# Mutating a nanobody against a Streptococcus iniae DUF1310 protein

The starting design is a nanobody modelled against a DUF1310 family protein from Streptococcus iniae, or possibly one domain of it. Every structure and binding outcome here comes from computation rather than experiment.

Target sequence: MLIAVGIVIGGHKLQEKREYDQMVEIVESKEAKLVFEKTIFNIEPKAFKDGAIIQKYEINKDSIKQNPMGGINVTLIINNDKTLKIYSLLNRESDGKLVEILSIILCK

Starting nanobody: QVQLQESGGGLVQAGGSLRLSCVASGRISDTGVMVWFRQAPGKERKFVAAISDVNTNYAESVKGRFTISRDNAKNTVHLQMNSLKPEDTAVYYCHSYDFESDPYYWGKGTQVTVSS

In silico complex, binder last:
């Protein structure tokens, strides 16, 4: 019991870090960048250009977590402005392609 | 604490329609996301549809047949399911995520059975 409990606790923390690192790799991938940019261009077709509202986005790595129903939750911070965020839920389709299941814009 | 209750499931012939409801018993903030998932016998839960204040999204297998909608006055989300197929047979679960508070709430599910 005691040895088994210690092993389970240690294995659980290692498993959580491994899972987090895997999610970060997916979220920071070139494939994910294209998904995020597609979402942003759907909001503002001229994003990132002079005169556009959206000039840049950053991934909030602390927001990256597994959704219990599947997929990866992640928040994008727009223009270094913590009051302007895009919440994104990423998942893979049956063909392995990364897609965005849902995005929500938060502007306070 | 938000509690979720699904309803509207039942037995229906292929080609028929059902309307599912998910009623929240607590306050859901304007940053909340409501999601429908489904789980067929012996299979993993799969995303069906989601709604927020800004947008909706659908699994490819249900696009054009299912419509998600929200009645904020009643804290209720609906899933209108048209042109039902036997492969839509599953327990349908309502899920709520609010990234400003406790992020995950679950319903108990409602059975949908589509006969050929």
């Amino acid at each position: 019991m005691l040895i088994a409990v210690g092993i389970v606790i240690g294995g659980h923390k290692l498993q959580e870090k491994r899972e987090y690192d895997q999610m970060v790799e997916i979220v920071e991938s070139k494939e994910a960048k294209l998904v995020f940019e597609k979402t942003i261009f759907n909001i503002e077709p001229k994003a990132f250009k002079d005169g556009a509202i959206i000039q840049k986005y950053e991934i909030n790595k602390d927001s990256i977590k597994q959704n219990p129903m599947g997929g990866i939750n992640v928040t994008l911070i727009i223009n270094n402005d913590k009051t302007l965020k895009i919440y994104s839920l990423l998942n893979r389709e049956s063909d392995g392609k990364l897609v965005e299941i849902l995005s929500i814009i938060l502007c306070k | 604490q938000v509690q979720l209750q699904e309803s509207g499931g039942g037995l229906v012939q292929a080609g028929g329609s059902l309307r599912l409801s998910c009623v929240a018993s607590g306050r859901i903030s304007d940053t909340g996301v409501m999601v429908w998932f489904r789980q067929a016998p012996g299979k993993e839960r799969k995303f069906v549809a989601a709604i927020s204040d800004v947008n909706t999204n659908y699994a490819e297998s249900v696009k054009g047949r299912f419509t998600i909608s929200r009645d904020n006055a009643k804290n209720t989300v609906h899933l209108q399911m048209n042109s039902l197929k036997p492969e839509d047979t599953a327990v349908y679960y309502c899920h709520s995520y609010d990234f400003e508070s406790d992020p995950y709430y679950w319903g108990k599910g409602t059975q949908v059975t589509v006969s050929s």

Numbering runs sequentially along each chain, without an antibody scheme. The binder's three variable loops, the CDRs, cover a largely hydrophobic surface. In CDR1, Val33 rests on target Leu102 and Ile104. In CDR2, Val54 meets target Ile105, while Asn55 and Asn57 hydrogen-bond to the target backbone. In CDR3, Tyr97 and Phe99 share target Tyr87, Tyr104 touches target Pro68, and Glu100 forms a salt bridge with target Lys108. The binder's framework residues Phe37, Arg45 and Trp106 gather around target Met69.

Each candidate is made from the best design so far, the incumbent, and compared with it.

1. Consider phenylalanine 99 to tyrosine, which is predicted to leave binding about the same. With its added hydroxyl, the ring keeps target Leu106 but trades Tyr87 and Ile104 for Lys85. The exchange appears even, and the starting design stays.

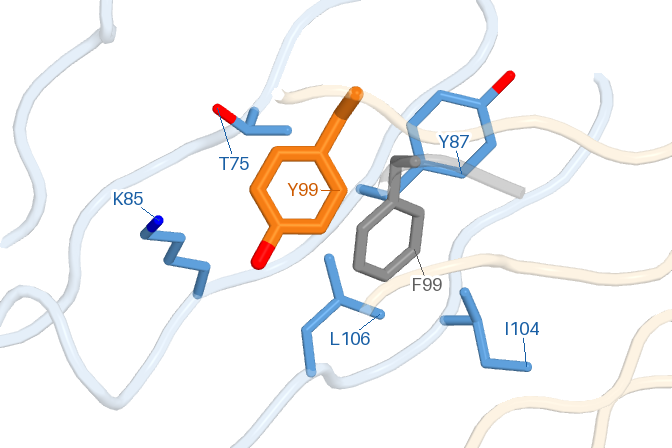
Phenylalanine 99 (gray, old) to tyrosine (orange, new), with target Lys85, Tyr87, Ile104 and Leu106 in blue. These views use one predicted model apiece and draw its polar contacts as dashes; only those that persist from model to model count as bonds in the text.

2. For valine 33 to histidine, the computed effect on binding is neutral. The larger, more polar ring lies against target Leu102 and Ile104 as valine does, suggesting spare room but little reward for filling it. Valine stays.

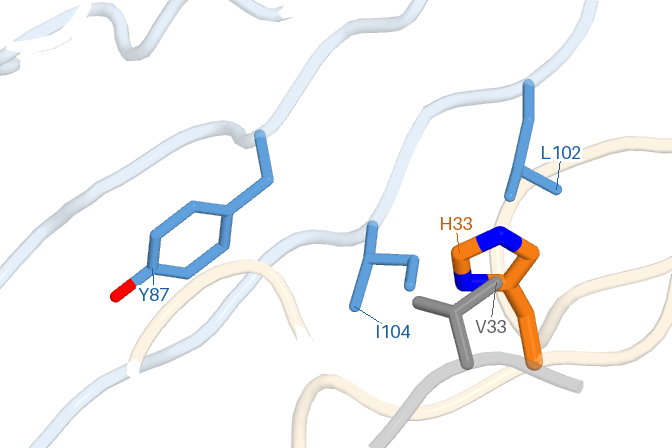
Valine 33 to histidine, beside target Tyr87, Leu102 and Ile104.

3. With valine 33 to threonine, asparagine 57 to tyrosine and tyrosine 104 to leucine, the predicted grip is far looser. The original residues touch target Pro68 and much of the stretch from Glu100 to Ile104. The candidate cannot be placed reliably, so its contacts are unknown and no single mutation takes the blame.

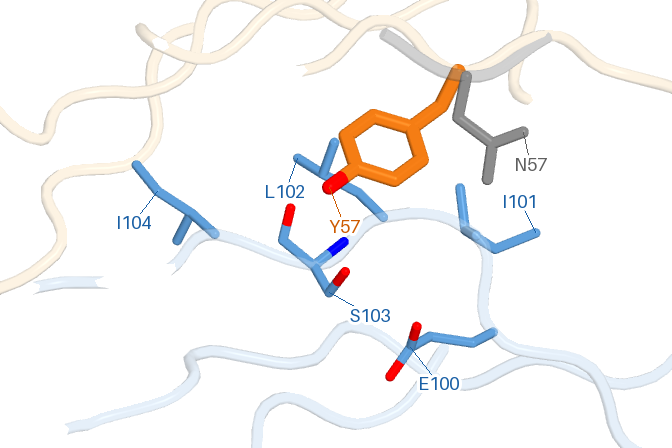
Asparagine 57 to tyrosine, laid onto the incumbent's pose near target Glu100 through Ile104.

4. The candidate with serine 52 to alanine, asparagine 55 to valine and phenylalanine 99 to asparagine is expected to bind less tightly than the incumbent. Valine lacks the amide that could bond to target Ser103, and asparagine offers target Ile104 and Leu106 less hydrophobic surface. Either might matter, but there is no dependable structure to check.

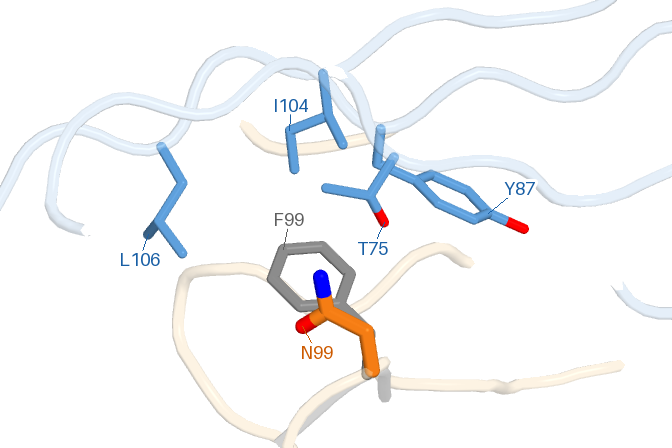
Phenylalanine 99 to asparagine, laid onto the incumbent's pose near target Tyr87, Ile104 and Leu106.

5. Consider asparagine 57 to glutamine, histidine 95 to valine and phenylalanine 99 to tyrosine, which together worsen predicted binding. The candidate's placement is uncertain. Since Tyr99 alone is neutral, suspicion falls on the combination, or on disturbing Asn57's bond to target Glu100 or His95's contact with target Met69.

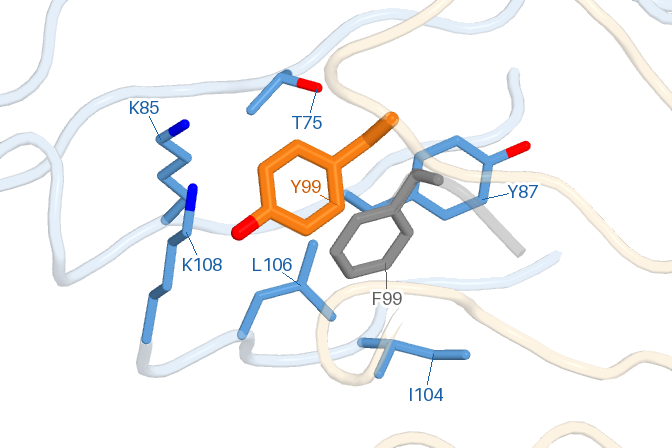
Phenylalanine 99 to tyrosine, among target Lys85, Tyr87, Leu106 and Lys108.

6. For serine 52 to arginine, asparagine 55 to aspartate and tyrosine 104 to threonine, the modelled effect is neutral. The binder sits differently, and Arg52 bonds to the backbone of target Ile105, where serine only grazes the target. Positions 55 and 104 lose their hold on target Ser103 and Pro68, perhaps cancelling that gain. None is kept.

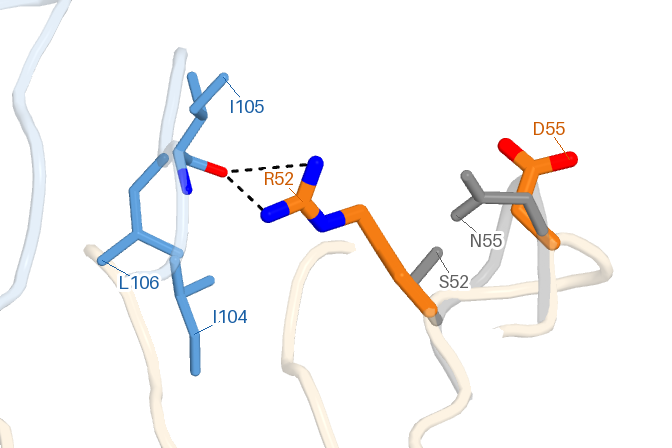
Serine 52 to arginine and asparagine 55 to aspartate near target Ile104 through Leu106, with the old binder laid onto the new pose.

7. With threonine 31 to serine, the predicted grip is about unchanged. Threonine brushes target Ile104, Leu106 and Lys108, whereas the smaller serine settles against Lys108. A few contacts form elsewhere, but binder Phe37 leaves target Met69. Threonine stays.

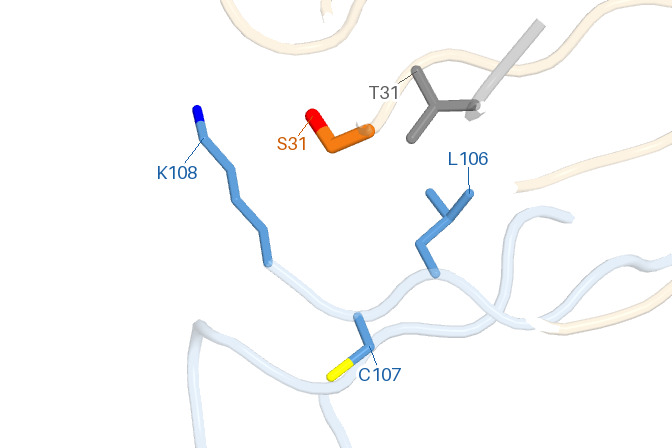
Threonine 31 to serine, beside target Leu106, Cys107 and Lys108.

8. The tyrosine 104 to leucine candidate is expected to bind about as well as the incumbent. Both side chains rest on target Pro68, so an aliphatic group seems sufficient in this pose. The mutation is not kept, and by itself it cannot explain candidate 3.

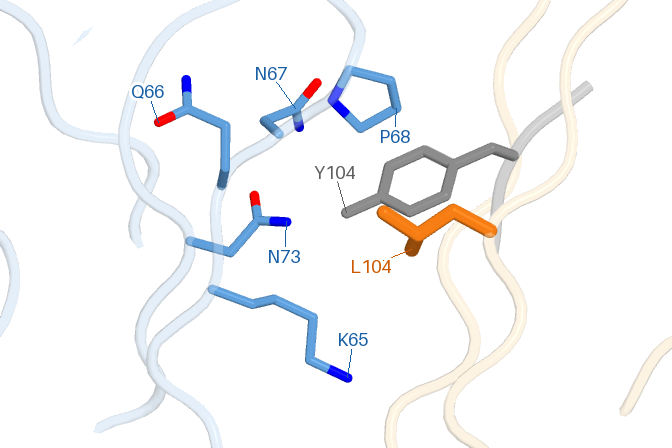
Tyrosine 104 to leucine, near target Lys65, Pro68 and Asn73.

9. Consider phenylalanine 99 to valine, which leaves computed binding much as it is. Valine keeps target Leu106 and finds Thr75, giving up Tyr87 and Ile104. An aromatic ring therefore seems dispensable here, though the incumbent stands.

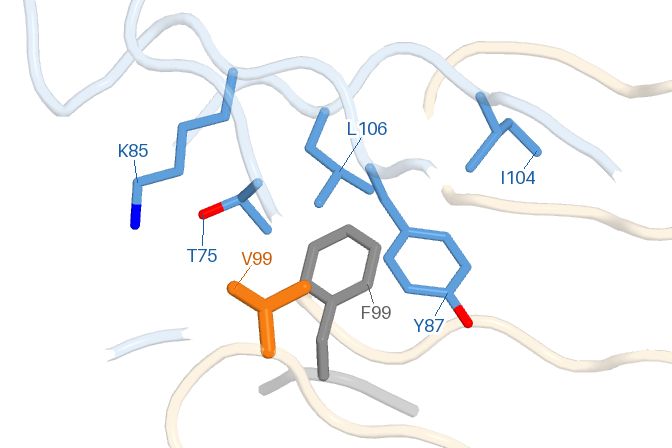
Phenylalanine 99 to valine, among target Thr75, Tyr87, Ile104 and Leu106.

10. For phenylalanine 99 to methionine, the predicted effect is favorable. The pose shifts, and methionine keeps target Leu106 while moving from Tyr87 and Ile104 to Thr83 and Lys85. Binder Val35 and Phe37 gain target Leu102 and Leu89, respectively. A flexible, unbranched hydrophobic chain may let the whole binder seat better than a ring or a short valine allows. This becomes the incumbent.

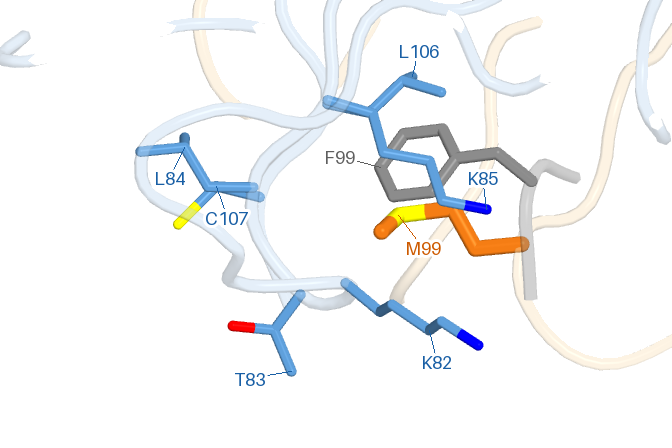
Phenylalanine 99 to methionine near target Thr83, Lys85 and Leu106, with the old binder laid onto the new pose.

11. With asparagine 55 to glutamine, the modelled grip is tighter. In the shifted pose, asparagine only skims target Ile104 and Ile105. Glutamine lies against both and hydrogen-bonds to the Ile105 backbone, probably because its extra methylene supplies the reach. Gln55 joins Met99 in the incumbent.

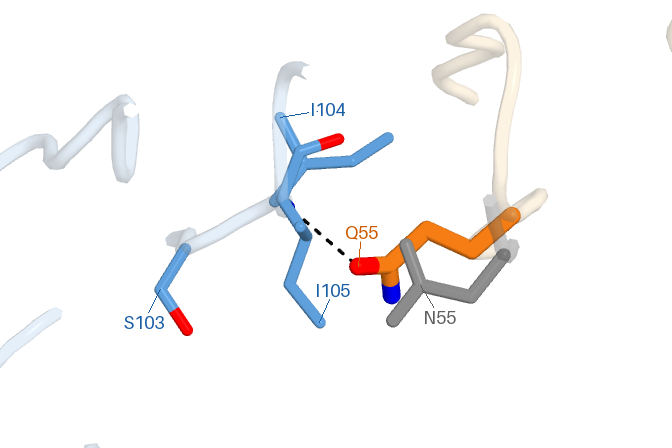
Asparagine 55 to glutamine, beside target Ser103, Ile104 and Ile105.

12. The candidate with serine 29 to asparagine, aspartate 30 to asparagine and serine 52 to alanine is expected to bind far less tightly. Positions 29 and 30 have no lasting target contact before or after. Alanine still touches target Ile104 but lacks serine's hydroxyl, and the bond to the Ile105 backbone disappears as the pose shifts. That is a plausible cause, although it is not isolated.

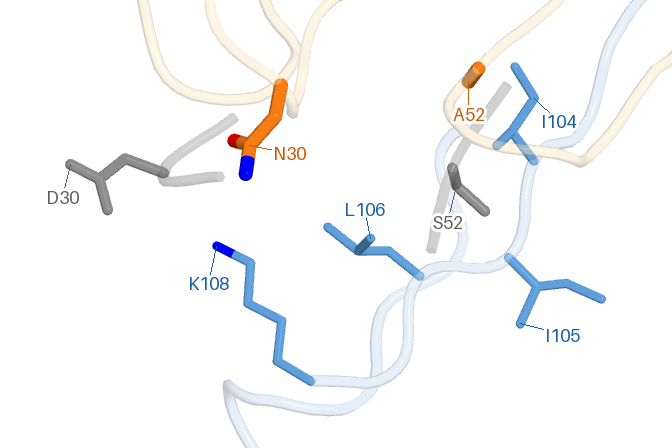
Serine 52 to alanine and aspartate 30 to asparagine, with target Ile104, Ile105 and Lys108.

13. Consider valine 54 to isoleucine, which sharply worsens predicted binding. Both residues touch target Ile105, so the local contact does not explain the drop. The extra bulk may disturb the fit elsewhere, since binder Ser52 leaves target Ile104 and binder Tyr97 loses its bond to target Lys85.

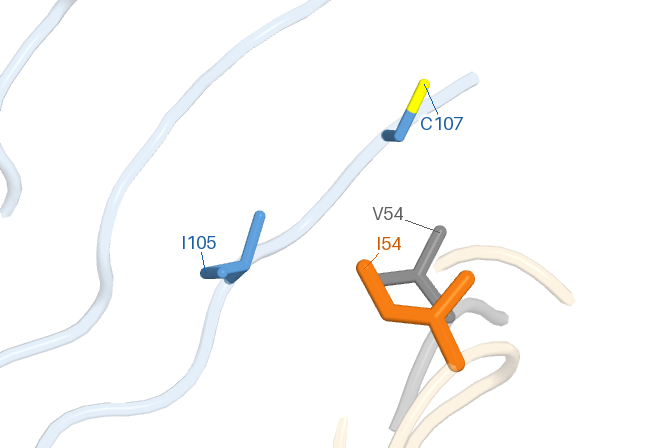
Valine 54 to isoleucine, beside target Ile105 and Cys107.

14. For valine 54 to glutamine, the computed effect is strongly unfavorable. The longer, polar chain hardly meets target Ile105, which also loses its hydrogen bond from binder Ser52 and its packing with binder Gln55. Together with isoleucine, this suggests that the site needs a compact residue.

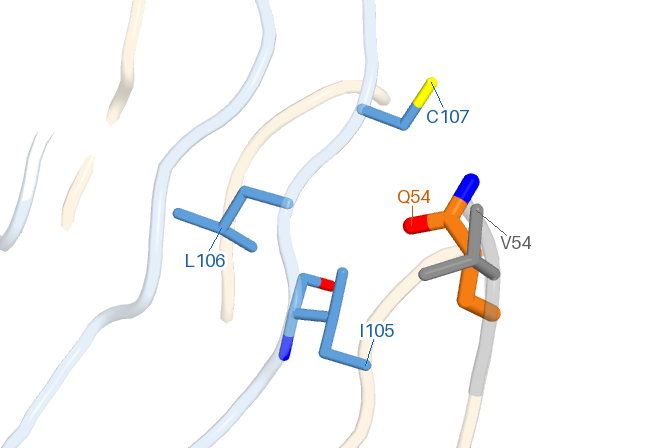
Valine 54 to glutamine, beside target Ile105, Leu106 and Cys107.

15. With tyrosine 97 to serine, the predicted grip is about the same. Tyrosine bonds to target Thr75 and Lys85 and covers Tyr87 and Leu106. Serine retains only Tyr87, adding a backbone hydrogen bond to target Lys65. The pose shifts and binder Asp53 engages target Cys107 and Lys108, which may compensate. Tyrosine stays.

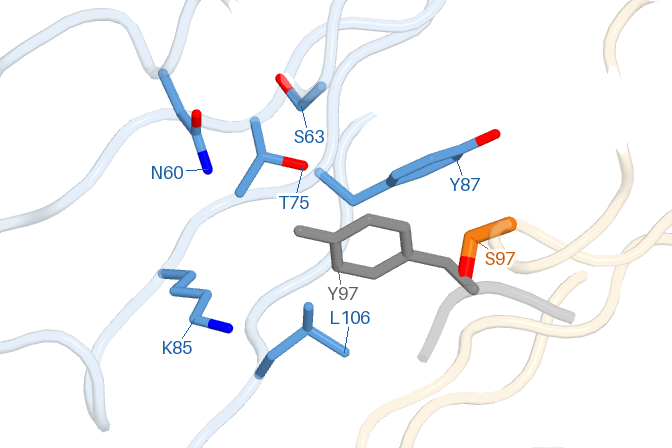
Tyrosine 97 to serine, among target Thr75, Lys85, Tyr87 and Leu106.

16. The candidate with glycine 32 to threonine, aspartate 53 to arginine and methionine 99 to phenylalanine is expected to bind far less tightly. Thr32 makes no stable contact, while Arg53 gains bonds to the backbone of target Cys107 and Lys108. Phe99 loses methionine's contact with target Thr83 and its backbone bond to Lys85, and binder His95 and Tyr97 each lose a hydrogen bond as the pose shifts. Undoing candidate 10 probably contributes, but its share is unknown.

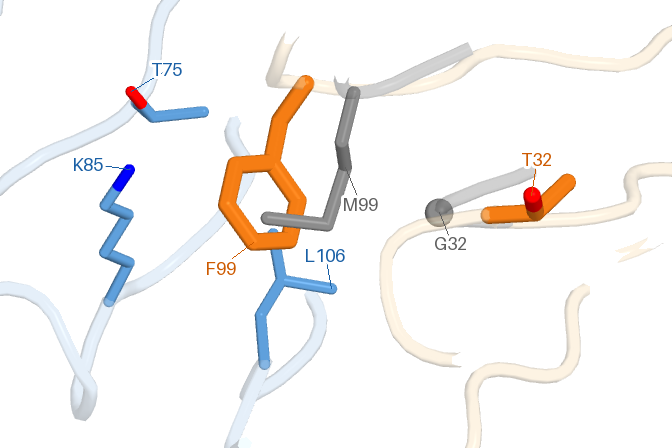
Methionine 99 to phenylalanine and glycine 32 to threonine near target Thr75, Lys85 and Leu106, with the old binder laid onto the new pose.

17. Consider aspartate 30 to glutamate, serine 52 to histidine and asparagine 57 to tyrosine, which together improve predicted binding. Position 30 remains clear of the target. His52 moves the packing from target Ile104 to Leu106, and the backbone bond from Ile105 to Cys107. Tyr57 gives up target Leu102 and Ser103 to cover Ile104. The two rings may suit this hydrophobic strand, though neither is tested alone. All three mutations enter the incumbent.

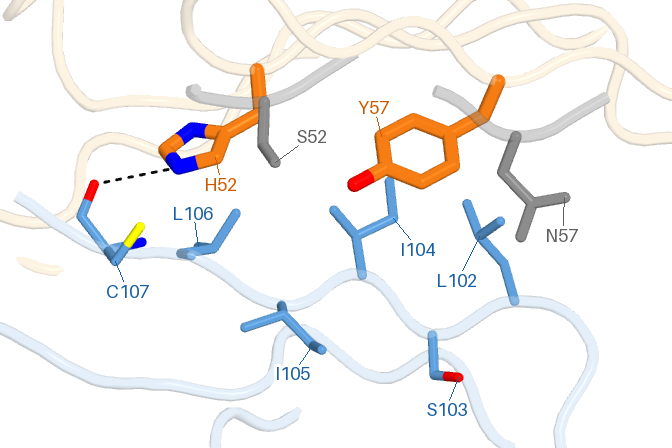
Serine 52 to histidine and asparagine 57 to tyrosine, along target Leu102 through Cys107.

18. For tyrosine 104 to aspartate, the modelled effect is strongly unfavorable. By now the tyrosine bonds to the backbone of target Ser63 and lies against Ser63, Lys65, Asn73 and Tyr87. The candidate has no trustworthy placement, but a short, charged side chain probably cannot replace that broad surface, even though hydrophobic leucine is tolerated in the earlier pose.

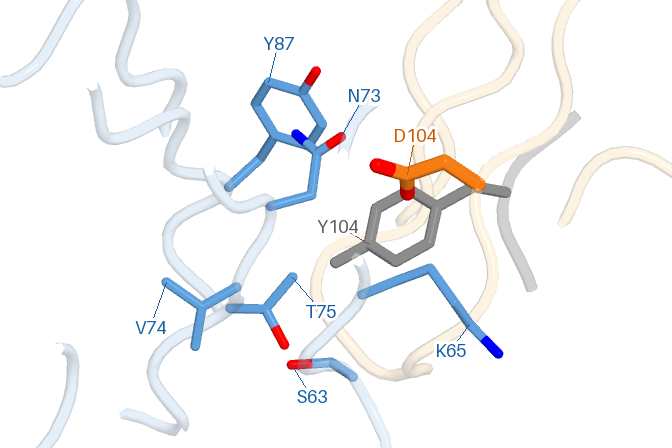
Tyrosine 104 to aspartate, laid onto the incumbent's pose near target Ser63, Lys65, Asn73 and Tyr87.

The best design is candidate 17, which carries Glu30, His52, Gln55, Tyr57 and Met99. Its predicted binding is far better than that of the starting design, and its interface is modelled with moderate confidence.

Final nanobody: QVQLQESGGGLVQAGGSLRLSCVASGRISETGVMVWFRQAPGKERKFVAAIHDVQTYYAESVKGRFTISRDNAKNTVHLQMNSLKPEDTAVYYCHSYDMESDPYYWGKGTQVTVSS

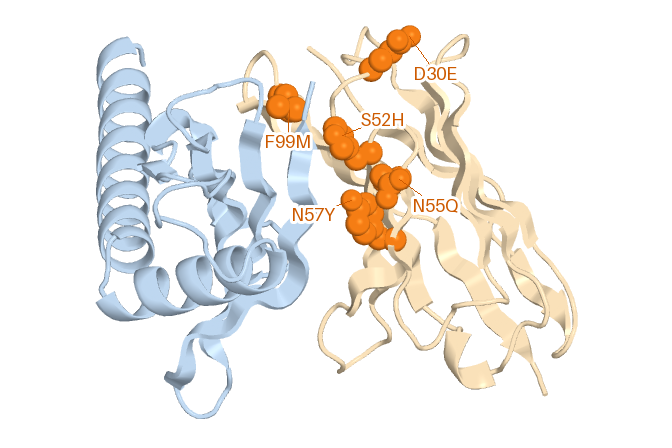
The final complex, with the target pale blue, the binder pale orange and the mutated side chains as orange spheres.

The predictions favor a binder that covers the target's hydrophobic strand from Leu102 to Leu106 and hydrogen-bonds to the backbone along or just beyond it. In CDR2, that means a hydrogen-bonding side chain at 52, best seen as histidine together with Tyr57, and compact valine at 54. Glutamine at 55 helps when introduced, although neither it nor Val54 is a main contact in the final model.

In CDR3, the models prefer flexible, hydrophobic methionine at 99, against target Thr83, Lys85 and Leu106, and a large uncharged residue at binder position 104. Binder His95 and Tyr97 hold target Tyr87, though 97 tolerates serine, while acidic Glu100 and Asp102 pair with target Lys108 and Lys85. The framework surrounds target Met69 in the final model, but no mutation tests those framework residues.

The predictions argue against enlarging binder position 54 or putting aspartate at 104 and, less certainly, against alanine at 52 or a return to phenylalanine at 99.